# Side-chain swaps in a minibinder against a bacterial Fe2OG dioxygenase domain-containing protein

The target was a bacterial Fe2OG dioxygenase domain-containing protein.

Target sequence: MNQPDLLINDLFLLNSHSLFDSLISIINWDERILARKTASFGSPYNYSNISYDSCPMLNELLPIIDRLEENFGFRPNNCLVNYYTNGNSTMGFHSDSIDELMDDTGISIISLGAERIITFQNKQDKSIEHSYLLKSGSLLFMPQKTQQYWKHGILKQPETFGRISLTFRLLV

Starting minibinder sequence: SWRFVGNPKETFQEELKRMSAEELAEHYAAMGLPSASSADGDLERLRRLVSSASPDQFVRIRAAGSATREAARRRQ

The two are predicted to dock like this:
């Protein structure tokens, strides 16, 4: 497979900058990962050897979850929030674990704030890379099988302002 | 509106091959369409609908399938 399978909507949220500011104000960030700040809401989740306990879903995310259910036919029960404070804040190449995902579901990534580039690298041939711009208010949906063939990451982008990603999953 | 990267339709077509006759019939019914008399007929008709779908139509077709499987899981 020469490109990752993705579904993209560049204008999913209209008031993304207002939500960005609100979430920065509200969230008590976890700083155990050096490269970026995190928070997890909903069902418990393990990521990068970090365990996140169950936490009530953030009310501000419920309208988004309603729209995700409408568009994809399943209702996410977890949101991992990543806060990239500036362009030096990163996410290394990885694939998301699929062991905890409900069968026949995928992963929705909503971006807020500064635009960042997501890079996909083919697991079988590291010379095959593709990069996509993550606009504020956009949604990128990864079918579950994308994790099987591709790693993805957010690389350094000097002189870039902060970005929040909202990553929604239906965990078993 | 939606746009694709890669081959999401082809990936979905491979998932359809693994569906039971019951799942295919329920998927087809969720779309408001009459089911064929056989699982092979339902699979072929759904395959053609996916093949000709716009990105927005494809997202709706996928969503219908996911919703029927979610409802079936709740009945267990």
């Amino acid at each position: 497979m020469n490109q990752p399978d993705l579904l993209i909507n560049d204008l999913f949220l209209l008031n993304s900058h207002s939500l960005f500011d609100s979430l920065i104000s509200i969230i008590n960030w976890d700083e155990r990962i050096l490269a970026r700040k995190t928070a997890s809401f909903g069902s418990p989740y393990n990521y990068s050897n970090i365990s996140y306990d169950s936490c009530p879903m953030l009310n501000e995310l419920l309208p988004i979850i309603d729209r995700l259910e409408e568009n994809f036919g399943f209702r996410p029960n977890n949101c991992l929030v990543n806060y990239y404070t500036n362009g030096n804040s990163t996410m290394g190449f990885h694939s998301d674990s699929i062991d905890e995902l409900m069968d026949d579901t995928g992963i929705s990534i909503i971006s807020l704030g500064a635009e960042r580039i997501i890079t996909f690298q083919n697991k079988q041939d590291k010379s095959i890379e593709h990069s996509y711009l993550l606009k504020s208010g956009s949604l990128l949906f990864m079918p579950q099988k994308t994790q099987q063939y591709w790693k993805h990451g957010i690389l350094k982008q000097p002189e870039t302002f902060g970005r929040i990603s909202l990553t929604f999953r239906l965990l078993v | 509106s939606w746009r694709f990267v890669g081959n999401p339709k082809e990936t979905f077509q491979e998932e359809l091959k693994r569906m039971s006759a019951e799942e295919l019939a329920e998927h087809y019914a969720a779309m408001g369409l009459p089911s064929a008399s056989s699982a092979d007929g339902d699979l072929e008709r759904l395959r053609r609908l996916v093949s000709s779908a716009s990105p927005d139509q494809f997202v709706r077709i996928r969503a219908a399938g996911s919703a029927t499987r979610e409802a079936a899981r709740r009945r267990q």

Every structure and binding outcome here was computed, and none was measured.

## The binder's first strand and fourth helix

Round 1 tried Trp2Leu+Phe4Glu, and the prediction suggested far poorer binding than for the starting design, which remained the incumbent. Binder Trp2, just before the first strand, had rested against target Leu7, Ile8, Asn9, Asn71, Phe72 and Leu139 and hydrogen-bonded to Asn71. Binder Phe4, on the strand, had lain against target Leu7. The variant could not be placed reliably on the target. Shrinking a broad ring or putting a charge beside this largely nonpolar patch could each have been responsible.

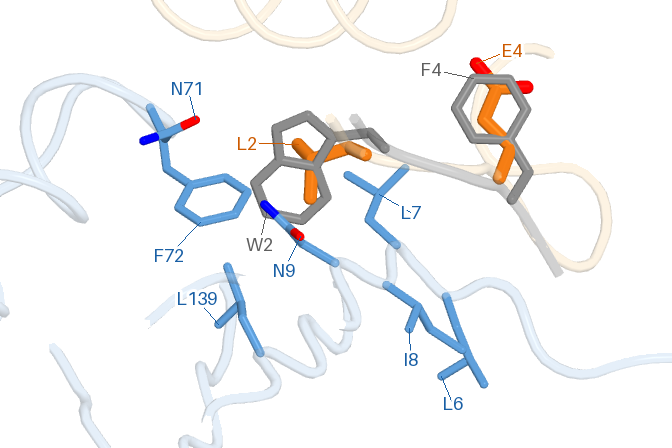
Trp2Leu+Phe4Glu near target Leu7, Asn71, Phe72 and Leu139, with old side chains gray, new ones orange and target residues blue. Dashes in these pictures mark polar contacts in a single prediction; only those that persist from model to model count as bonds in the text.

In round 2, our model estimated that Phe58Tyr+Arg73Lys greatly diminished binding. Both positions lie in the binder's fourth helix, and both kept their partners, target Leu7 and Met102 respectively. Elsewhere, binder Pro8 lost target Leu7 and binder Arg62 lost target Phe141, although other packing appeared. These small rearrangements did not clearly explain so large a drop.

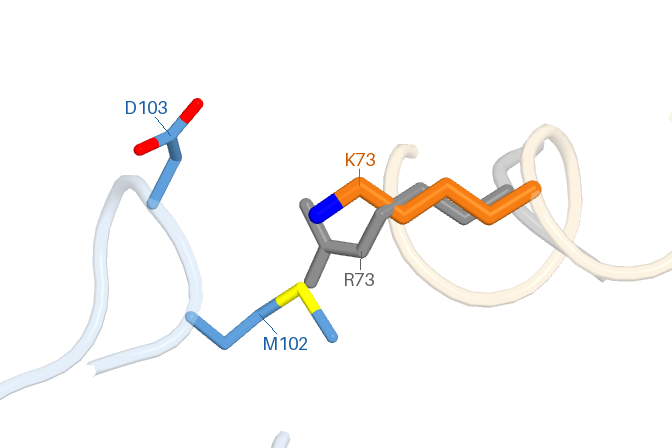
Arg73Lys beside target Met102 and Asp103.

With Phe4Leu in place in round 3, the binder was predicted to outbind the incumbent. The phenylalanine had packed against target Leu7, whereas the smaller leucine only grazed target Leu6 and Leu7. Binder Gly6 also lost its backbone hydrogen bond with target Pro4, and binder Phe58 lost target Leu7. Leucine may have fitted the strand's surroundings more easily, but the contacts did not account for the gain. The swap was carried forward.

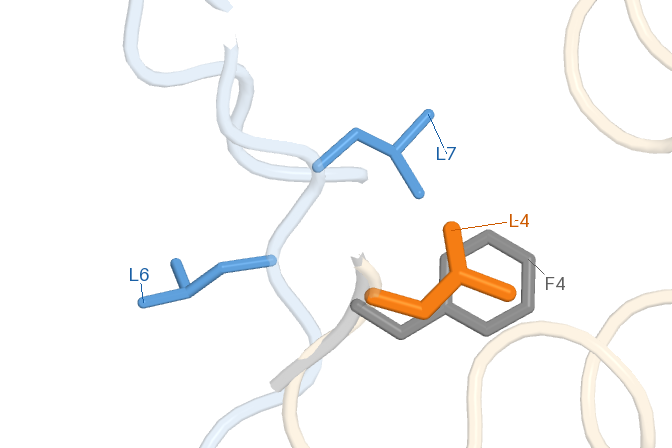
Phe4Leu beside target Leu6 and Leu7.

By the model's reckoning, round 4's Val5Leu+Arg69Asn variant was a weaker binder than the new incumbent. On the binder's strand, Leu5 kept the backbone pairing with target Leu6 and the packing against Leu6 and Tyr132, while trading target Gln3 for Ile8. In the fourth helix, Arg69 had formed a salt bridge with target Asp104, which the shorter, neutral asparagine hardly reached. Losing that charge pair was a plausible cost, though neither swap was tested alone.

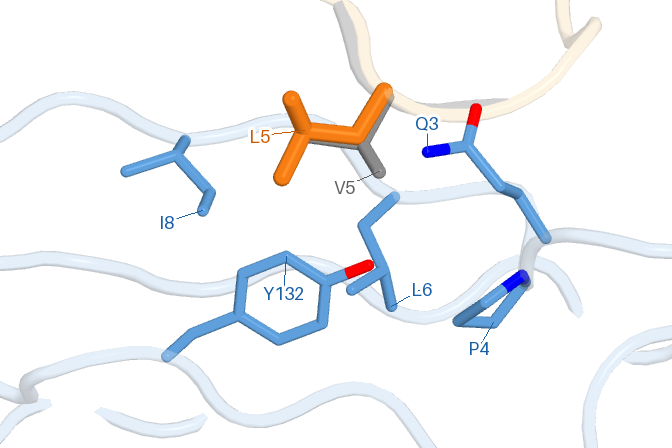
Val5Leu among target Gln3, Pro4, Leu6, Ile8 and Tyr132.

## Around target Asp5, Leu7 and Asn71

Judged against the incumbent, Asn7Glu in round 5 conferred greatly diminished predicted binding. Binder Asn7, in the loop after the strand, had hydrogen-bonded through its backbone to target Asp5. Glutamate found no lasting partner, the binder shifted on the target, and binder Thr11 lost its own hydrogen bond to that aspartate. Repulsion between the two carboxylates was a likely cause. A side chain can matter even where the backbone makes the contact.

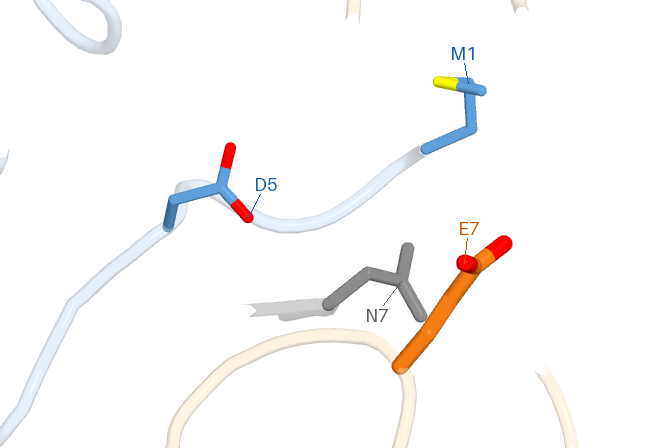
Asn7Glu near target Met1 and Asp5.

Modelling Val59Ile in round 6 suggested essentially unchanged binding, so the incumbent stayed. Valine at this fourth-helix position had only brushed target Leu7 and Asn71. Isoleucine, also branched and nonpolar but one carbon larger, settled against both. There seemed to be room for the extra bulk, but closer packing brought no clear reward.

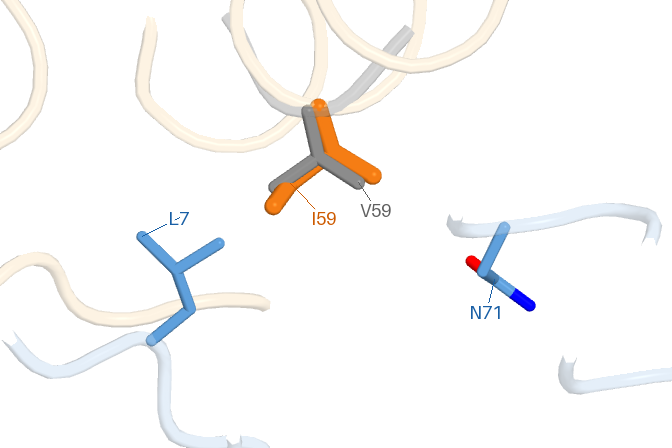
Val59Ile beside target Leu7 and Asn71.

In round 7, our model estimated that Val59Ala+Arg62Met sharply reduced binding. Binder Ala59 kept a faint contact with target Asn71 but no longer reached Leu7. One helical turn along, binder Arg62 had leaned on target Phe141, while methionine lay against target Leu7 and Phe72 instead. The new nonpolar contacts apparently did not make up for what was lost, though the cost could not be divided between the swaps.

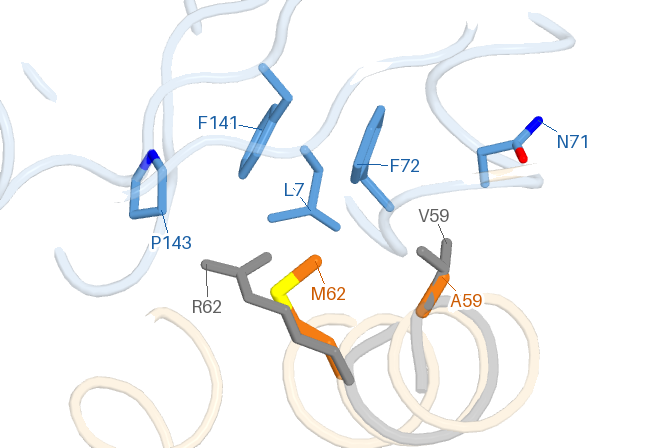
Val59Ala+Arg62Met near target Leu7, Asn71, Phe72 and Phe141.

With Trp2Tyr in place in round 8, the binder appeared to match the incumbent in predicted binding, and tryptophan was retained. Tyrosine covered the same target patch, including Leu7, Phe72 and Leu139, and made a hydrogen bond to target Asn71 that the incumbent lacked. This suggested that another broad aromatic ring with a polar group could do tryptophan's job.

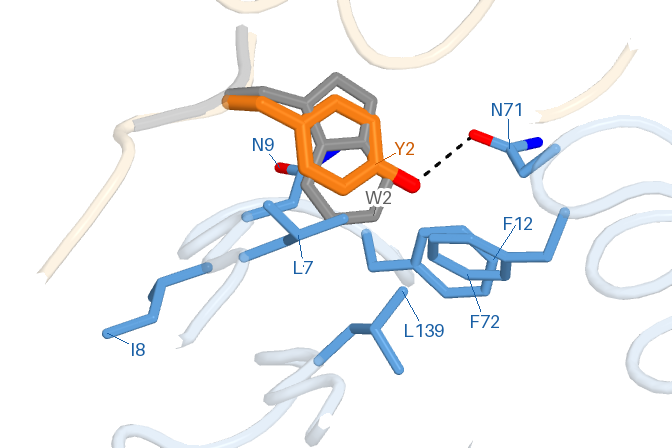
Trp2Tyr among target Leu7, Ile8, Asn9, Asn71, Phe72 and Leu139.

## The loop and helices facing the target

By the model's reckoning, round 9's Asn7His+Ala67Leu variant was a far weaker binder than the incumbent. Like glutamate before it, histidine in the binder's loop lost the backbone hydrogen bond to target Asp5, so negative charge was not needed to break that contact. In the fourth helix, Leu67 still touched target Gly73 but lacked alanine's backbone hydrogen bond with it. Bulk may have hindered the close approach of the two chains, although either swap could have driven the decline.

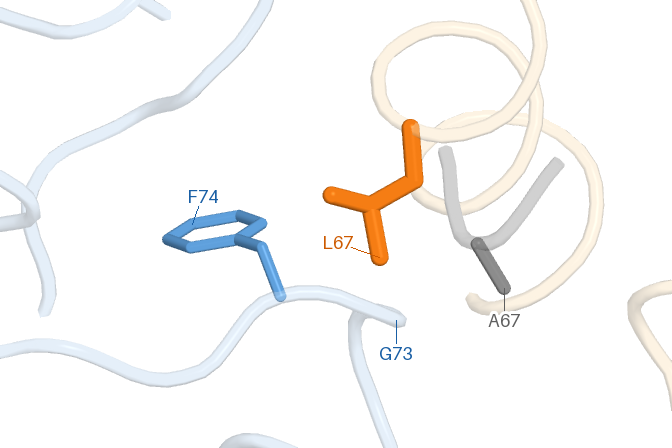
Ala67Leu beside target Gly73 and Phe74.

Set against the incumbent, Val59Ser in round 10 gave much poorer computed binding. Like alanine, serine skimmed target Asn71 and lost touch with Leu7. Farther along the helix, binder Arg73 lost its hydrogen bond to the backbone of target Asp103. Read with the isoleucine and alanine variants, this single swap suggested that binder position 59 needed nonpolar bulk despite its light contacts, perhaps partly to support the binder's own fold.

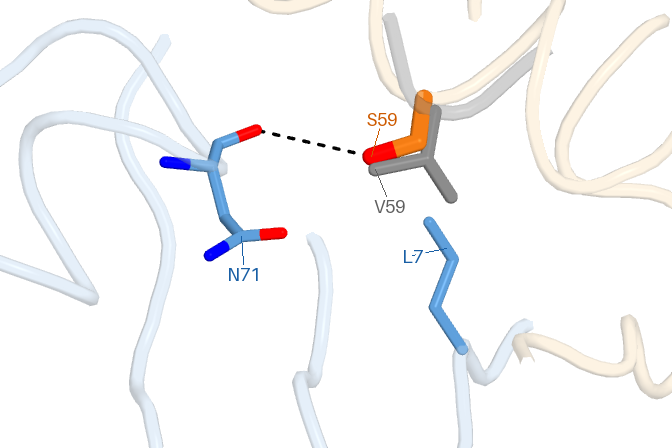
Val59Ser beside target Leu7 and Asn71.

Modelling Thr11Tyr in round 11 suggested about the same binding, and the swap was not kept. Threonine, in the binder's first helix, had hydrogen-bonded to target Asp5. Tyrosine gave up that bond and rested against target Lys145, whose long side chain offers a surface for a ring. One contact may have offset the other, or neither mattered much.

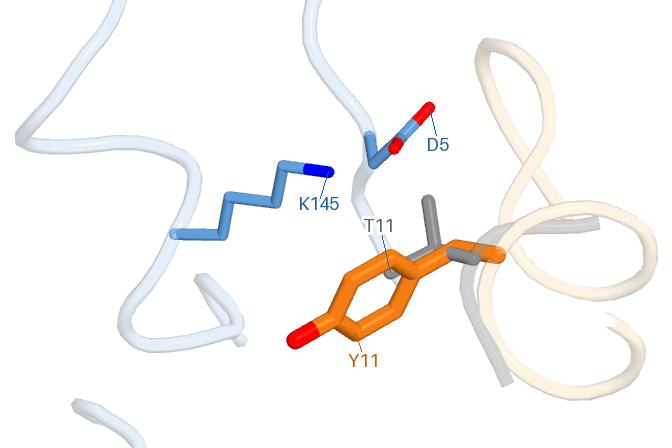
Thr11Tyr near target Asp5 and Lys145.

In round 12, our model estimated that Val5Lys+Ala67His severely weakened binding. Binder Val5 had paired backbones with target Leu6, and binder Ala67 with target Gly73, but neither replacement held a consistent contact. The binder shifted, and its Arg69 and Arg73 lost their packing against target Asp104 and Met102 respectively. Larger, polar side chains probably suited one or both of these close-fitting sites poorly.

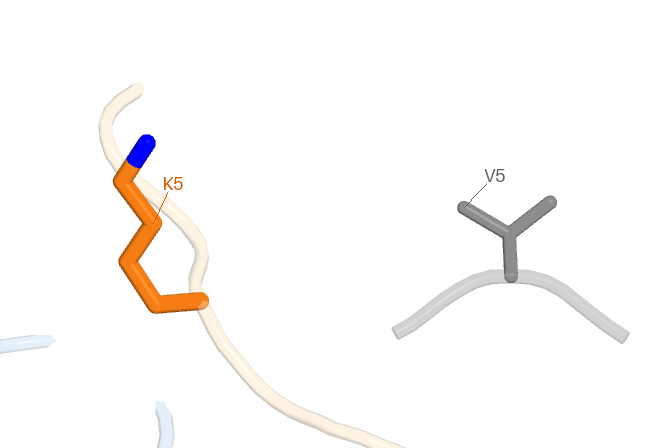
Val5Lys, with the old binder laid onto the new pose and no target residue near enough to be drawn.

## The target loops around Gly73 and Met102

With Ala63Thr+Arg73Leu in place in round 13, the binder was predicted to fall far short of the incumbent. In the fourth helix, Thr63 exchanged alanine's packing against target Phe72 for a hydrogen bond to the backbone of target Asn71, and nearby binder Ala67 stopped packing against target Gly73. Binder Leu73 touched target Met102 and Asp103 but could not supply arginine's hydrogen bond to the latter's backbone. Either that loss or crowding by the branched threonine might have been costly.

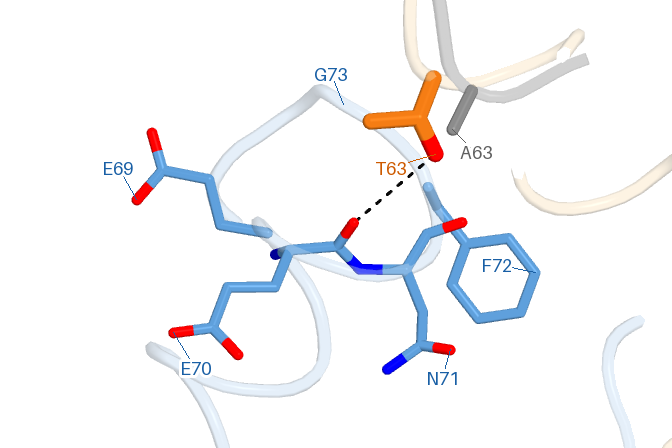
Ala63Thr near target Asn71, Phe72 and Gly73.

By the model's reckoning, round 14's Tyr28Val+Glu70Met variant was a stronger binder than the incumbent, and both swaps were carried forward. Binder Glu70, in the fourth helix, had only grazed target Gly73, Phe74 and Leu170, whereas methionine nestled against target Phe74 and Met102. Binder Phe58 also regained target Leu7, while binder Arg69 lost its packing against target Asp104 but kept the salt bridge.

A flexible, nonpolar side chain plausibly suited this hydrophobic patch better than a carboxylate did. Binder position 28, in the second helix, had no lasting target contact before or after, but it could have acted through the fold, so the credit belonged to the pair.

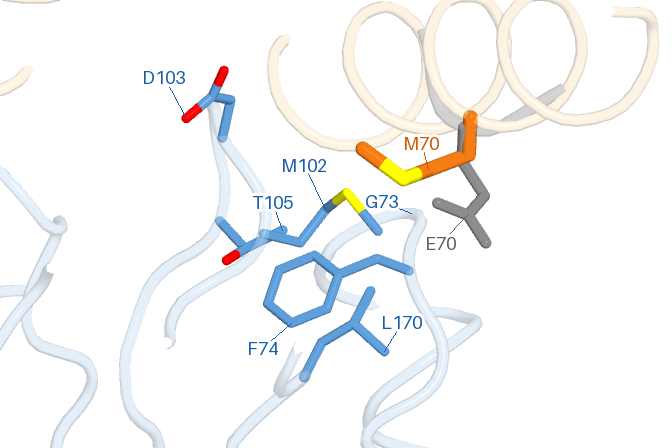
The binder's Glu70Met among target Gly73, Phe74, Met102 and Leu170.

## Binder residues around target Phe72

Judged against this new incumbent, Trp2Phe+Arg3Glu in round 15 conferred far weaker predicted binding. Binder Arg3, on the strand, had paired backbones with target Ile8, packed against it and formed a salt bridge with target Asp10. The variant had no dependable placement on the target. Glutamate would be expected to repel that aspartate, and phenylalanine lacks both tryptophan's breadth and tyrosine's hydroxyl, but the two effects could not be separated.

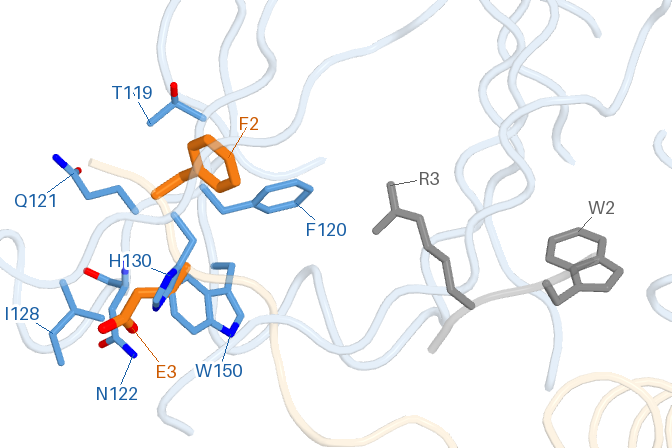
Trp2Phe+Arg3Glu, with the variant laid onto the earlier design's pose and target Phe120, Gln121, His130 and Trp150 among the residues drawn.

Modelling Ala63Asn+Ala67Gln in round 16 suggested poorer binding. Binder Asn63 lay against target Asn71 and Phe72 and hydrogen-bonded to the backbones of target Glu70 and Gly73. Binder Gln67 stayed against target Gly73 but lost the backbone hydrogen bond there. Polar groups must shed water to enter an interface, so the new bonds may not have repaid that cost and the added bulk.

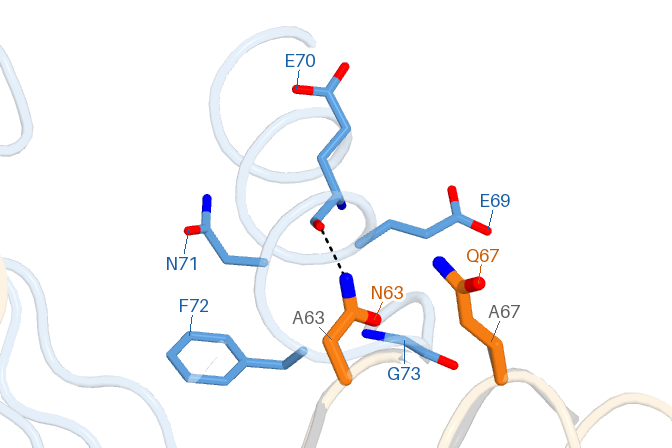
Ala63Asn+Ala67Gln near target Glu70, Asn71, Phe72 and Gly73.

In round 17, our model estimated that Trp2Asn greatly diminished binding. Tryptophan had spanned the patch around target Leu7, Phe72 and Leu139, and with asparagine no trustworthy bound arrangement emerged. This swap showed that a change at binder position 2 alone could undo the modelled complex. A small polar amide presumably could not cover the surface that tryptophan and tyrosine did.

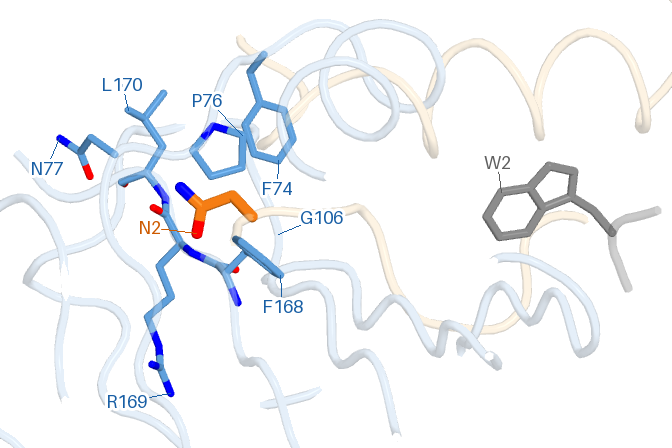
Trp2Asn, with the variant laid onto the earlier design's pose and target Phe74, Pro76, Phe168 and Leu170 among the residues drawn.

## The whole interface

The best design came from round 14 and carried Phe4Leu+Tyr28Val+Glu70Met. Its predicted binding was far better than that of the starting design, and its interface was modelled with confidence.

Final sequence: SWRLVGNPKETFQEELKRMSAEELAEHVAAMGLPSASSADGDLERLRRLVSSASPDQFVRIRAAGSATRMAARRRQ

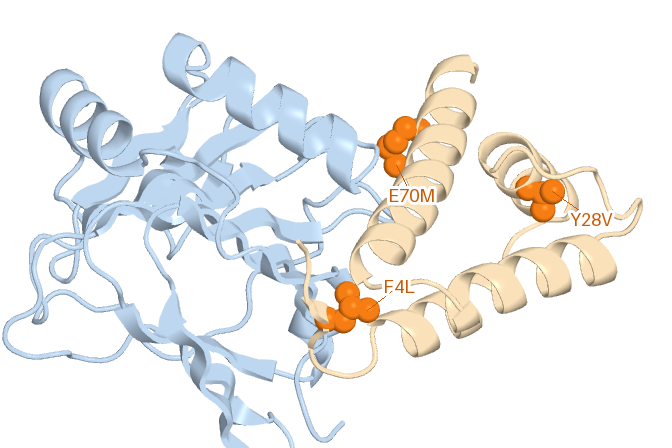
The whole final complex, with the target pale blue, the binder pale orange and the side chains that differ from the start as orange spheres.

Near the binder's N-terminus, the predictions favored tryptophan or tyrosine at position 2, followed by a strand pairing with target Leu6 and Ile8. Leucine was preferred to phenylalanine at binder position 4. The best design kept Arg3 facing target Asp10, a compact nonpolar Val5, and Asn7 beside target Asp5, while binder position 11 accepted threonine or tyrosine.

Along the fourth helix, the predictions favored valine or isoleucine at position 59. On the less certain evidence of paired swaps, they also favored alanines at 63 and 67 against target Phe72 and Gly73, Arg69 opposite target Asp104, and Met70 against target Phe74 and Met102, accompanied by binder Val28. The same kind of evidence supported keeping binder Phe58 and Arg62.

The clearest things to avoid were a small polar residue at binder position 2 or 59 and glutamate at position 7. More tentatively, the predictions disfavored acidic residues on the strand and larger side chains in place of the two alanines, even when those added hydrogen bonds.